# Side-chain swaps in a nanobody against a DUF5666 protein

The surface covered by this nanobody was a patchwork of strands and loops on a DUF5666 domain-containing protein from Nitrospirota. Acidic side chains lay beside hydrophobic ones, and a helix bordered the site. Every structure and binding outcome described here was computed rather than measured.

Target sequence: MVSRLLLLTCFLISTTASAQDGGRHVLGTVTAIDEKHIEVRTPKGAAVSVKLTKQARFKDKDNPRSTEPPAVGDRVIIEATKENKILIAREVHYSSAAKKALLAAP

Starting nanobody (VHH) sequence: EVQLVESGGGLVQPGGSLRLSCVGSGRGFSSASMGWYRQAPGQEPEFLARITVGGYPFYADSVKGRFTISRDLAKSTVYLQMDYLKPEDTAVYYCNAVNRAAGINAWGQGTQVTVSS

The two are predicted to dock like this:
Amino acid sequence: MVSRLLLLTCFLISTTASAQDGGRHVLGTVTAIDEKHIEVRTPKGAAVSVKLTKQARFKDKDNPRSTEPPAVGDRVIIEATKENKILIAREVHYSSAAKKALLAAP
Amino acid sequence: EVQLVESGGGLVQPGGSLRLSCVGSGRGFSSASMGWYRQAPGQEPEFLARITVGGYPFYADSVKGRFTISRDLAKSTVYLQMDYLKPEDTAVYYCNAVNRAAGINAWGQGTQVTVSS
């Protein structure tokens, strides 16, 4: 009985443990974005560079099906992993509400 | 106060091509990323492509491989090359310039593209 609970707990713990380092977040305002990097300024004023790969996904809260990247000046939450002291973006979350409102106004 | 003017829309047969142009002016245009959107009647606006200040393009999956965004900074112009056009591509196409840090979010008046079968 306890061994089967430990196996189920170990499986769930292994899944949780495998995701332990995947929850790193970078909060800031976009200062630049290009092929390989997204640059943000944190609320404390620090500059942080996060690597973009083709696996990175852009998530616009106001357009969930869109793949549009954030613009310079957008506030973002970047879900990243850290590998060899390099931050690598998995998802970049932002809101584009102002763009949508302008198109809806004609 | 960025101002944008789209051109190059028109009537084209299915399978045809068009190149849209967006000429920008005003303070801050060169620091803005540029995008293309479209809106068909009764539909929500659809993101198509965006090009960064450094010239790197991003595309919506729906147009990847058929549409190409490019930018000529010397001419203050952004282009959308549209190939293999389909009736479903019929819409008004809008150019957009964004630099939120500089308070820039400008839209053109749009250019009509009609793909008739």

Numbering runs sequentially along each chain, without an antibody scheme. Target residues are always identified as such, and all others belong to the binder.

In the starting model, CDR2 lay against target I33, D34 and E35, while CDR3 covered target A71 to D74. Target E68 formed a salt bridge with R50 and a hydrogen bond with framework Y37, and was flanked by F47. A script chose the swaps and built each candidate from the best design so far, initially the starting nanobody.

## N99->Y

N99, in CDR3, only grazed target V72. Swapping it for tyrosine sharply lowered predicted affinity. No reliable pose emerged, so the contacts could not explain the loss, although the ring may have been too bulky for this part of the loop.

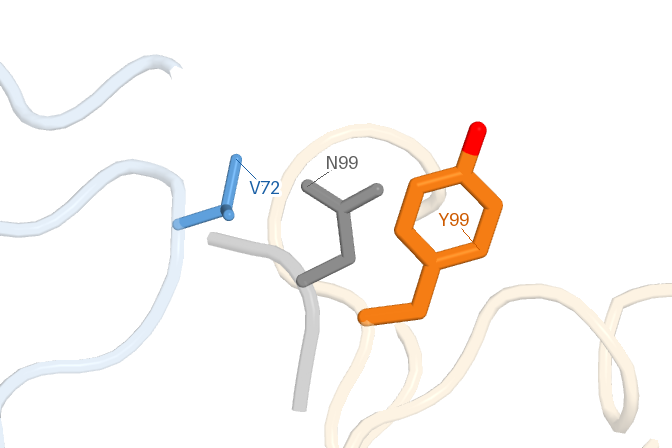
N99->Y beside target V72, with the old side chain in gray, the new one in orange and the target in blue. The close-ups each come from a single predicted structure, whose polar contacts are dashed; the text follows the consensus of the predictions, so the two can differ.

## F58->M

The binder's F58, in CDR2, rested against target I33, F58 and P69. In the model, methionine appeared to leave the nanobody far worse at binding. The complex could not be placed with confidence, suggesting that this hydrophobic patch suited a broad, rigid ring better than a flexible chain.

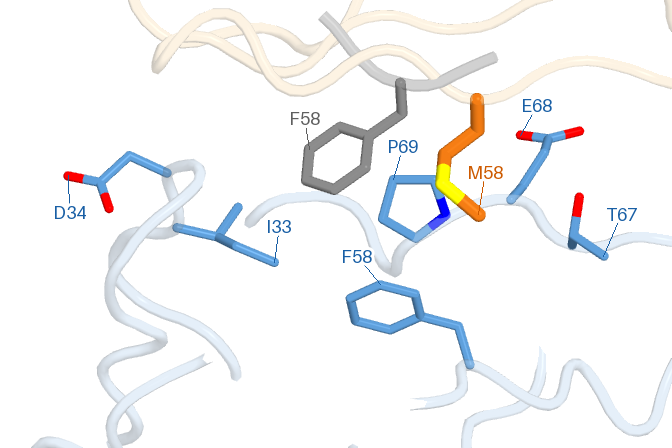
Binder F58->M with target I33, F58 and P69.

## T52->N

T52, also in CDR2, leaned on target I33. With asparagine in its place, predicted binding went down steeply. The candidate had no dependable pose, leaving the cause unresolved.

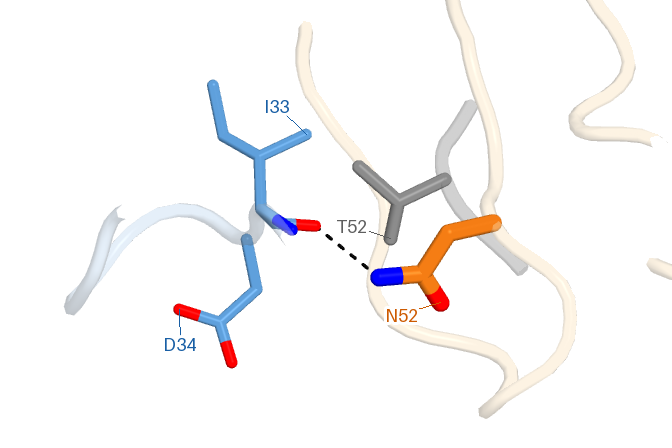
T52->N beside target I33 and D34.

## Y56->D

The CDR2 residue Y56 lay across target D34 and E35. The aspartate candidate was predicted to underperform the best design so far by a wide margin. Its placement was uncertain, but trading a ring for a negative charge beside two acidic residues plausibly replaced packing with repulsion.

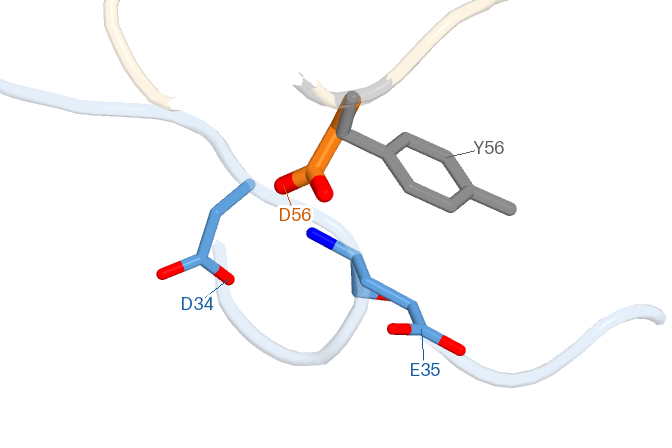
Y56->D, overlaid on the earlier pose, with target D34 and E35.

## Y56->R

The same tyrosine over target D34 and E35 was next swapped for arginine. This made for a worse predicted binder. R56 kept both contacts, reached target L52 and hydrogen-bonded to the backbone of target E35, while R50, T52 and N99 also gained contacts. These additions did not explain the decline; perhaps the flat ring fitted better than a flexible side chain, even one of complementary charge.

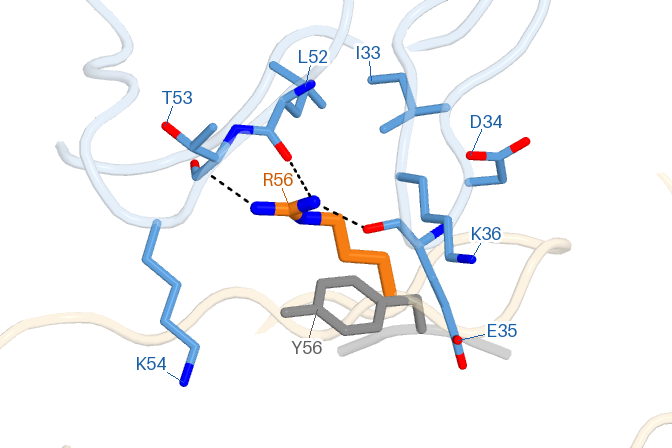
Y56->R among target D34, E35 and L52.

## A101->L

A101, in CDR3, scarcely reached target V72 and G73. With leucine there, modelled binding appeared enhanced. L101 settled against both residues, probably because its longer hydrophobic side chain covered surface that a methyl group could not. The swap was carried forward.

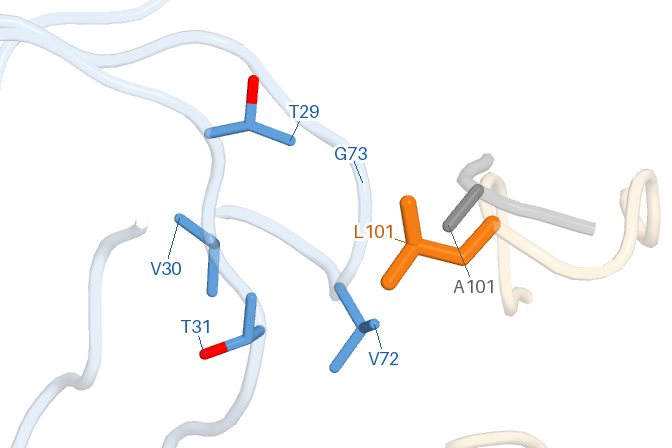
A101->L with target T31, V72 and G73.

## R100->L

R100 made a backbone-to-backbone hydrogen bond with target V72, lay against target G73 and formed a salt bridge with target D74. Swapping it for leucine raised predicted affinity.

L100 kept the backbone bond and packed against target G73 and D74. Elsewhere, L101 reached target T31, V98 met target K99, and N105 hydrogen-bonded to that lysine's backbone. A closer fit of CDR3 as a whole may have outweighed the salt bridge, an interaction often worth little when exposed to water. L100 joined L101 in the best design so far.

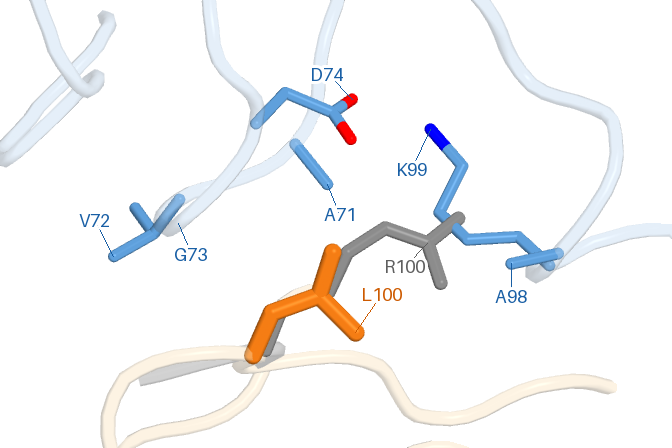
R100->L with target V72, G73, D74 and K99.

## Y56->N, F58->K and Y59->H

Within CDR2, Y56 now touched target E35, F58 covered target I33, F58 and P69, and Y59 brushed target T67. In the model, swapping them for asparagine, lysine and histidine left the nanobody much worse at binding. No credible pose was found. Lysine on a hydrophobic patch was a likely liability, though its effect was not isolated.

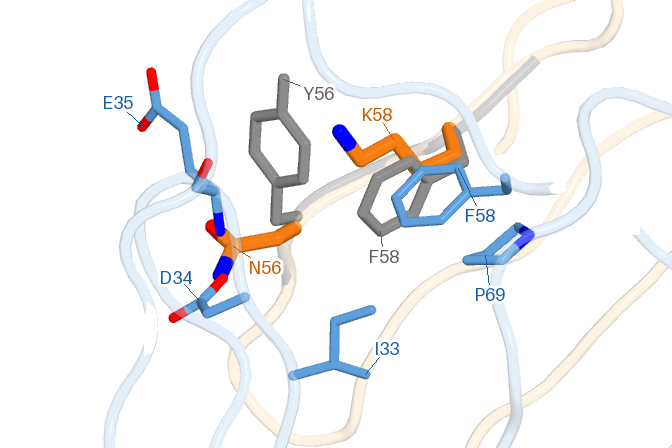
F58->K and Y56->N, overlaid on the earlier pose, with target I33, E35, F58 and P69.

## Y56->R, L100->T and N105->S

Y56 contacted target E35, L100 ran along target V72 to D74, and N105 touched and hydrogen-bonded to target K99. With arginine, threonine and serine in their places, predicted binding fell a long way. The new contacts could not be established. Y56->R had already been unfavorable alone, and the shorter CDR3 side chains may have added to the cost.

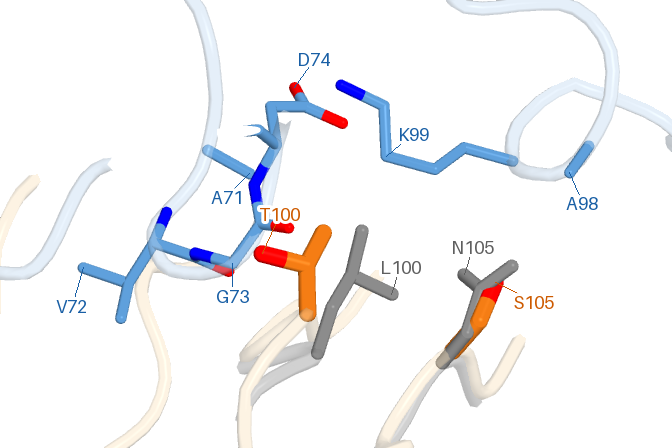
N105->S and L100->T, overlaid on the earlier pose, with target V72, D74 and K99.

## Y56->G, V98->T and L101->I

Y56 met target E35, V98 touched target A71 and K99, and L101 covered target T31, V72 and G73. The candidate carrying glycine, threonine and isoleucine fell far short of the best design so far in computed binding.

I101 retained the leucine's partners, but G56 only skimmed target D34 and E35, and T98 kept target A71 alone. L100 lost its contact with target D74, and N105 its hydrogen bond to target K99. Looser packing in both loops probably outweighed new contacts made by T52 and F58.

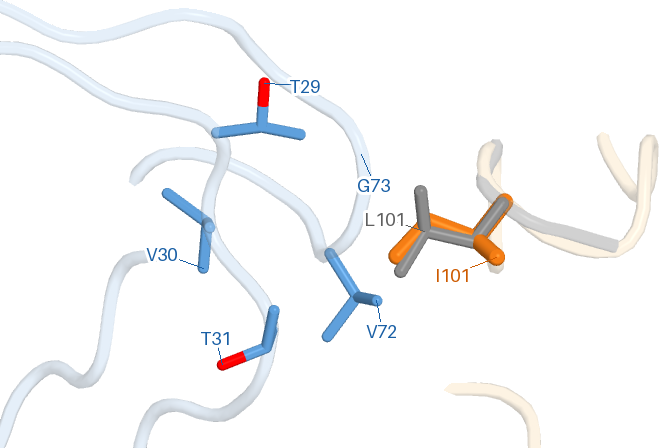
L101->I with target T31, V72 and G73.

## R50->K, T52->R and Y56->N

R50 paired with target E68, while T52 and Y56 touched target I33 and E35, respectively. Lysine, arginine and asparagine at these positions made for a far poorer predicted binder, with no trustworthy pose. Lysine preserves arginine's charge but not its reach or hydrogen-bonding geometry, which may have mattered, as may either accompanying swap.

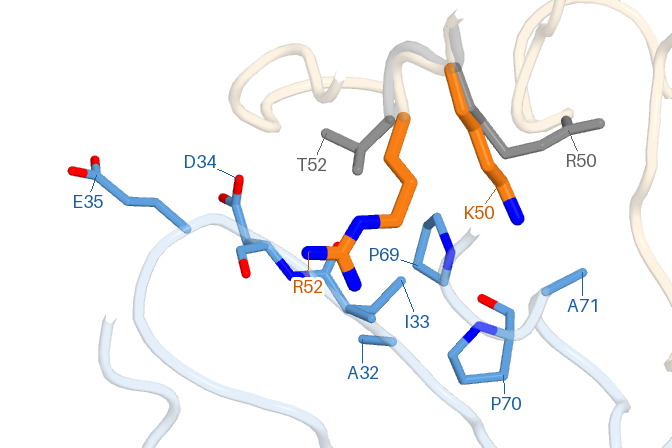
T52->R and R50->K, overlaid on the earlier pose, with target I33, D34, P69 and P70.

## R50->Y, N99->L and L100->S

R50 held the salt bridge to target E68, N99 grazed target V72, and L100 lay along target V72 to D74. In the presence of tyrosine, leucine and serine, modelled binding appeared greatly diminished. The binder's position was unresolved. Removing the positive partner of target E68 was a plausible cause, but the three effects could not be separated.

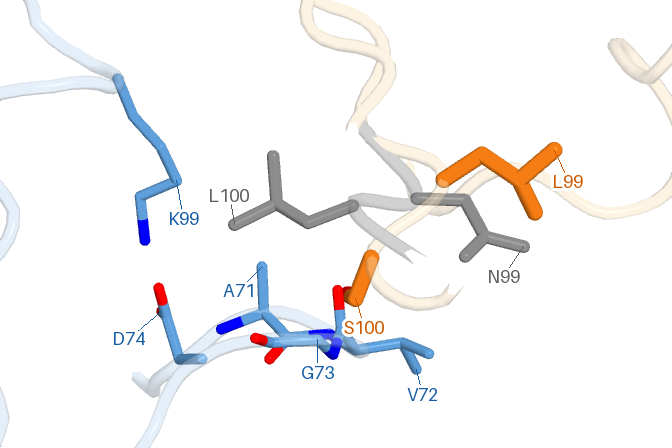
L100->S and N99->L, overlaid on the earlier pose, with target V72, G73 and D74.

## Y56->H, Y59->N and L100->Q

Y56 touched target E35, Y59 lightly met target T67, and L100 packed against target G73 and D74. Swapping them for histidine, asparagine and glutamine greatly lowered predicted affinity.

H56 contacted target D34 and E35, N59 remained peripheral, and Q100 kept the backbone bond to target V72 while hydrogen-bonding to target D74. However, L101 lost target T31, and N105 lost its bond to target K99. CDR3 may have been less well seated, though these modest changes hardly explained so large a drop.

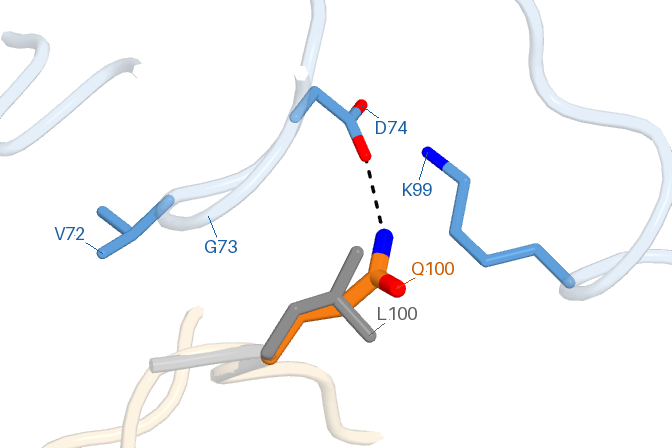
L100->Q with target V72, G73, D74 and K99.

## Y56->F, L101->A and N105->D

Y56 lay on target E35, L101 on target T31, V72 and G73, and N105 on target K99. In the model, phenylalanine, alanine and aspartate appeared to leave the nanobody far less able to bind. No pose was convincing. Undoing the favorable A101->L swap probably contributed, while the parts played by the other two remained unknown.

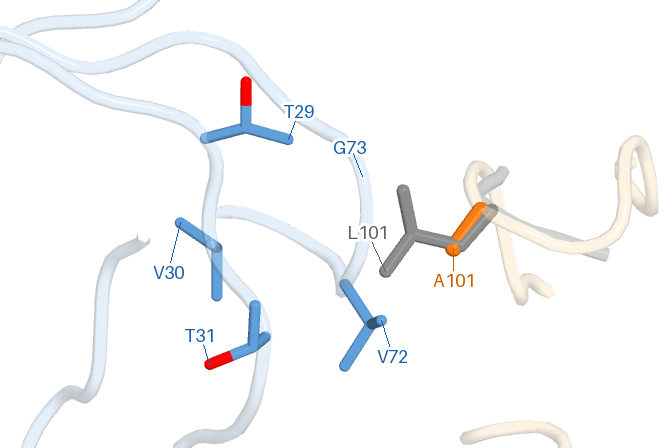
L101->A, overlaid on the earlier pose, with target T31, V72 and G73.

## S33->D

The binder's S33, in CDR1, had no consistent contact with the target. When it became aspartate, predicted binding went down. D33 only brushed target V72. R50 gained packing against target E68 and a hydrogen bond to the backbone of target P69, but also came near the positive charge of target K99, which V98 no longer touched. That repulsion and lost packing may have outweighed the gains.

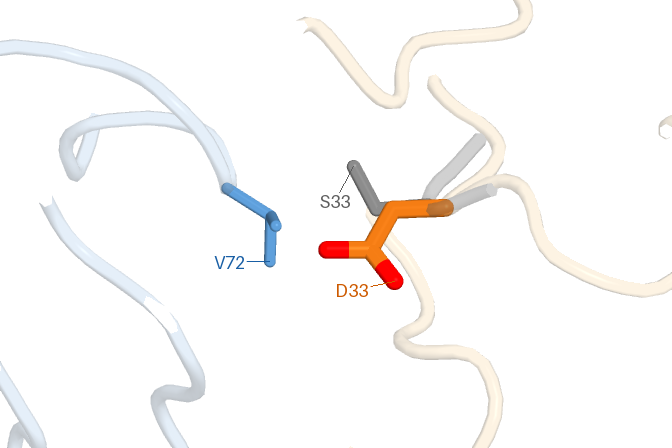
S33->D beside target V72.

## T52->N alongside L100 and L101

T52, still resting on target I33, was again swapped for asparagine, now with both CDR3 leucines present. The candidate was predicted to underperform the best design so far. N52 hydrogen-bonded to the backbone of target I33, and F58 gained contact with target D34. In this setting, the new bond apparently did not repay the loss of threonine's packing.

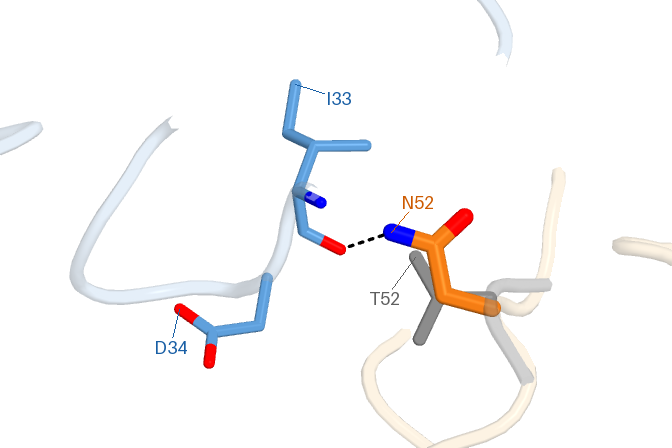
T52->N with target I33 and D34.

## S33->D, T52->N and L100->S

S33 had no steady partner, T52 touched target I33, and L100 bonded to the backbone of target V72 while covering target G73 and D74. Together, aspartate, asparagine and serine made for a better predicted binder.

The pose shifted. D33 lay against target A71 and V72 and hydrogen-bonded to the latter's backbone, and N52 bonded to the backbone of target I33. S100 kept the links to target V72 and G73 and hydrogen-bonded to target D74. R50 gained bonds to the backbone of target P69 and P70 and touched target A71. In exchange, Y56 left target E35, F58 left target I33, and L101 left target T31.

S33->D and T52->N had each been unfavorable alone, and L100->S was never tested singly. The gain may have been cooperative, with the shifted pose letting several polar groups find partners at once. All three swaps were carried forward.

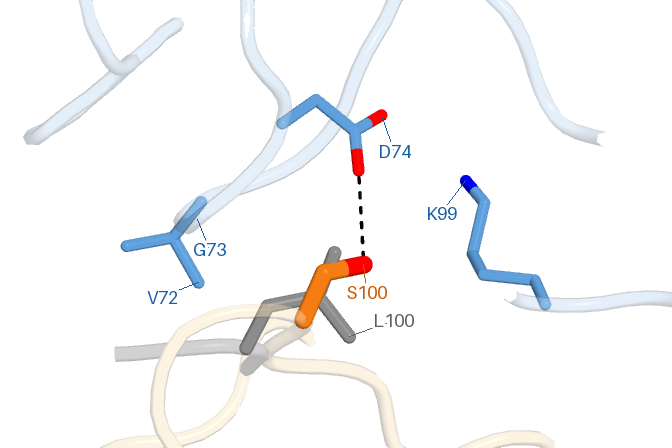
L100->S with target V72, G73, D74 and K99.

## N52->R, F58->L and V98->H

N52 bonded to the backbone of target I33, F58 now covered target D34, E35, F58 and P69, and V98 touched target K99. With arginine, leucine and histidine present, modelled binding appeared severely diminished. No reliable contacts could be assigned. Crowding at positions 52 and 98 and loss of the ring at 58 were all possible causes.

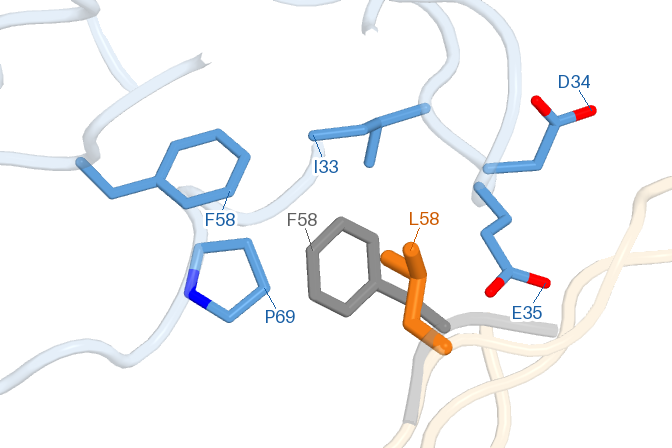
Binder F58->L with target D34, E35, F58 and P69.

## F58->Y, N99->T and S100->A

F58 occupied the same patch, N99 now packed against target V72, and S100 hydrogen-bonded to target D74. Swapping them for tyrosine, threonine and alanine sharply lowered predicted affinity and left the pose in doubt. Adding a hydroxyl near hydrophobic residues and removing one beside target D74 could both have been costly, although no swap was isolated.

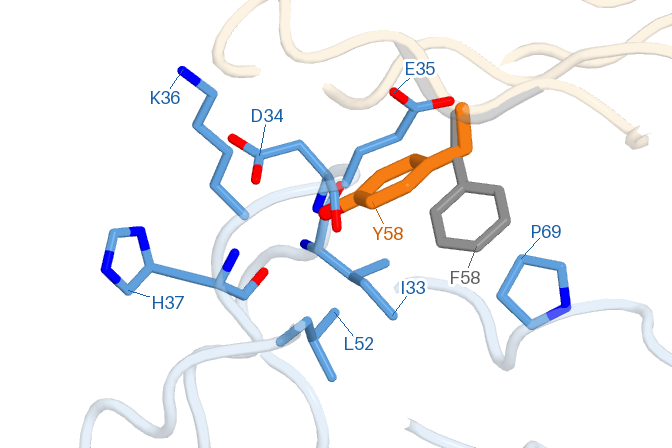
Binder F58->Y, overlaid on the earlier pose, with target I33, D34, E35 and P69.

## The resulting design

The best design overall differed from the start by S33->D, T52->N, R100->S (by way of leucine) and A101->L. It was predicted to bind far better than the starting nanobody, and its interface was modelled with confidence.

Final sequence: EVQLVESGGGLVQPGGSLRLSCVGSGRGFSSADMGWYRQAPGQEPEFLARINVGGYPFYADSVKGRFTISRDLAKSTVYLQMDYLKPEDTAVYYCNAVNSLAGINAWGQGTQVTVSS

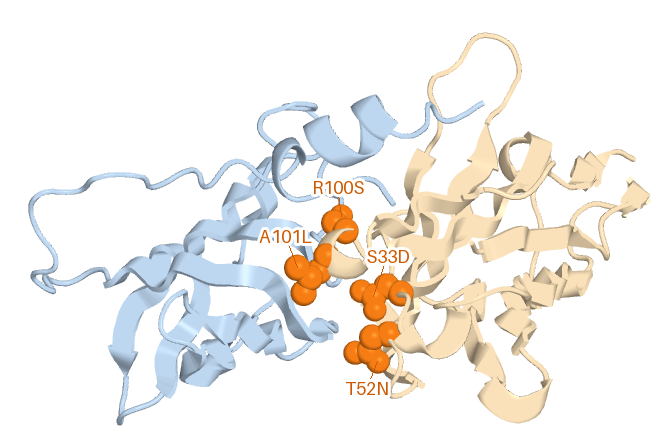
The whole final complex, with the target in pale blue, the binder in pale orange and the side chains that differ from the start as orange spheres.

## What this target wants from a binder

The predictions favored a binder that hydrogen-bonded to exposed target backbone and supplied partners for the acidic side chains nearby. In the final model, target E68 was held by R50, Y37 and F47. Target E35 formed a salt bridge with K64 and hydrogen bonds with the backbones of P57 and Y59. Aromatic rings were preferred in CDR2, with phenylalanine at 58 against target F58 and P69, and tyrosine at 56 against target D34.

In CDR3, the predictions favored the hydrophobic reach of leucine at 101, with V98 and N105 retained against target K99 and N99 beside target V72. Position 100 kept its backbone bond to target V72 in each successive best design, and needed no positive charge. Leucine served there, as did serine when accompanied by D33 and N52, short polar residues that bonded to the target's backbone.

The models argued against introducing D33 or N52 alone, placing tyrosine at 99, putting either charge at 56, or giving up the ring at 58. Replacing R50 also fared poorly, though it was only tried alongside other swaps. Extra contacts did not by themselves signal stronger predicted binding, and polar swaps were best judged together, in the pose they produced.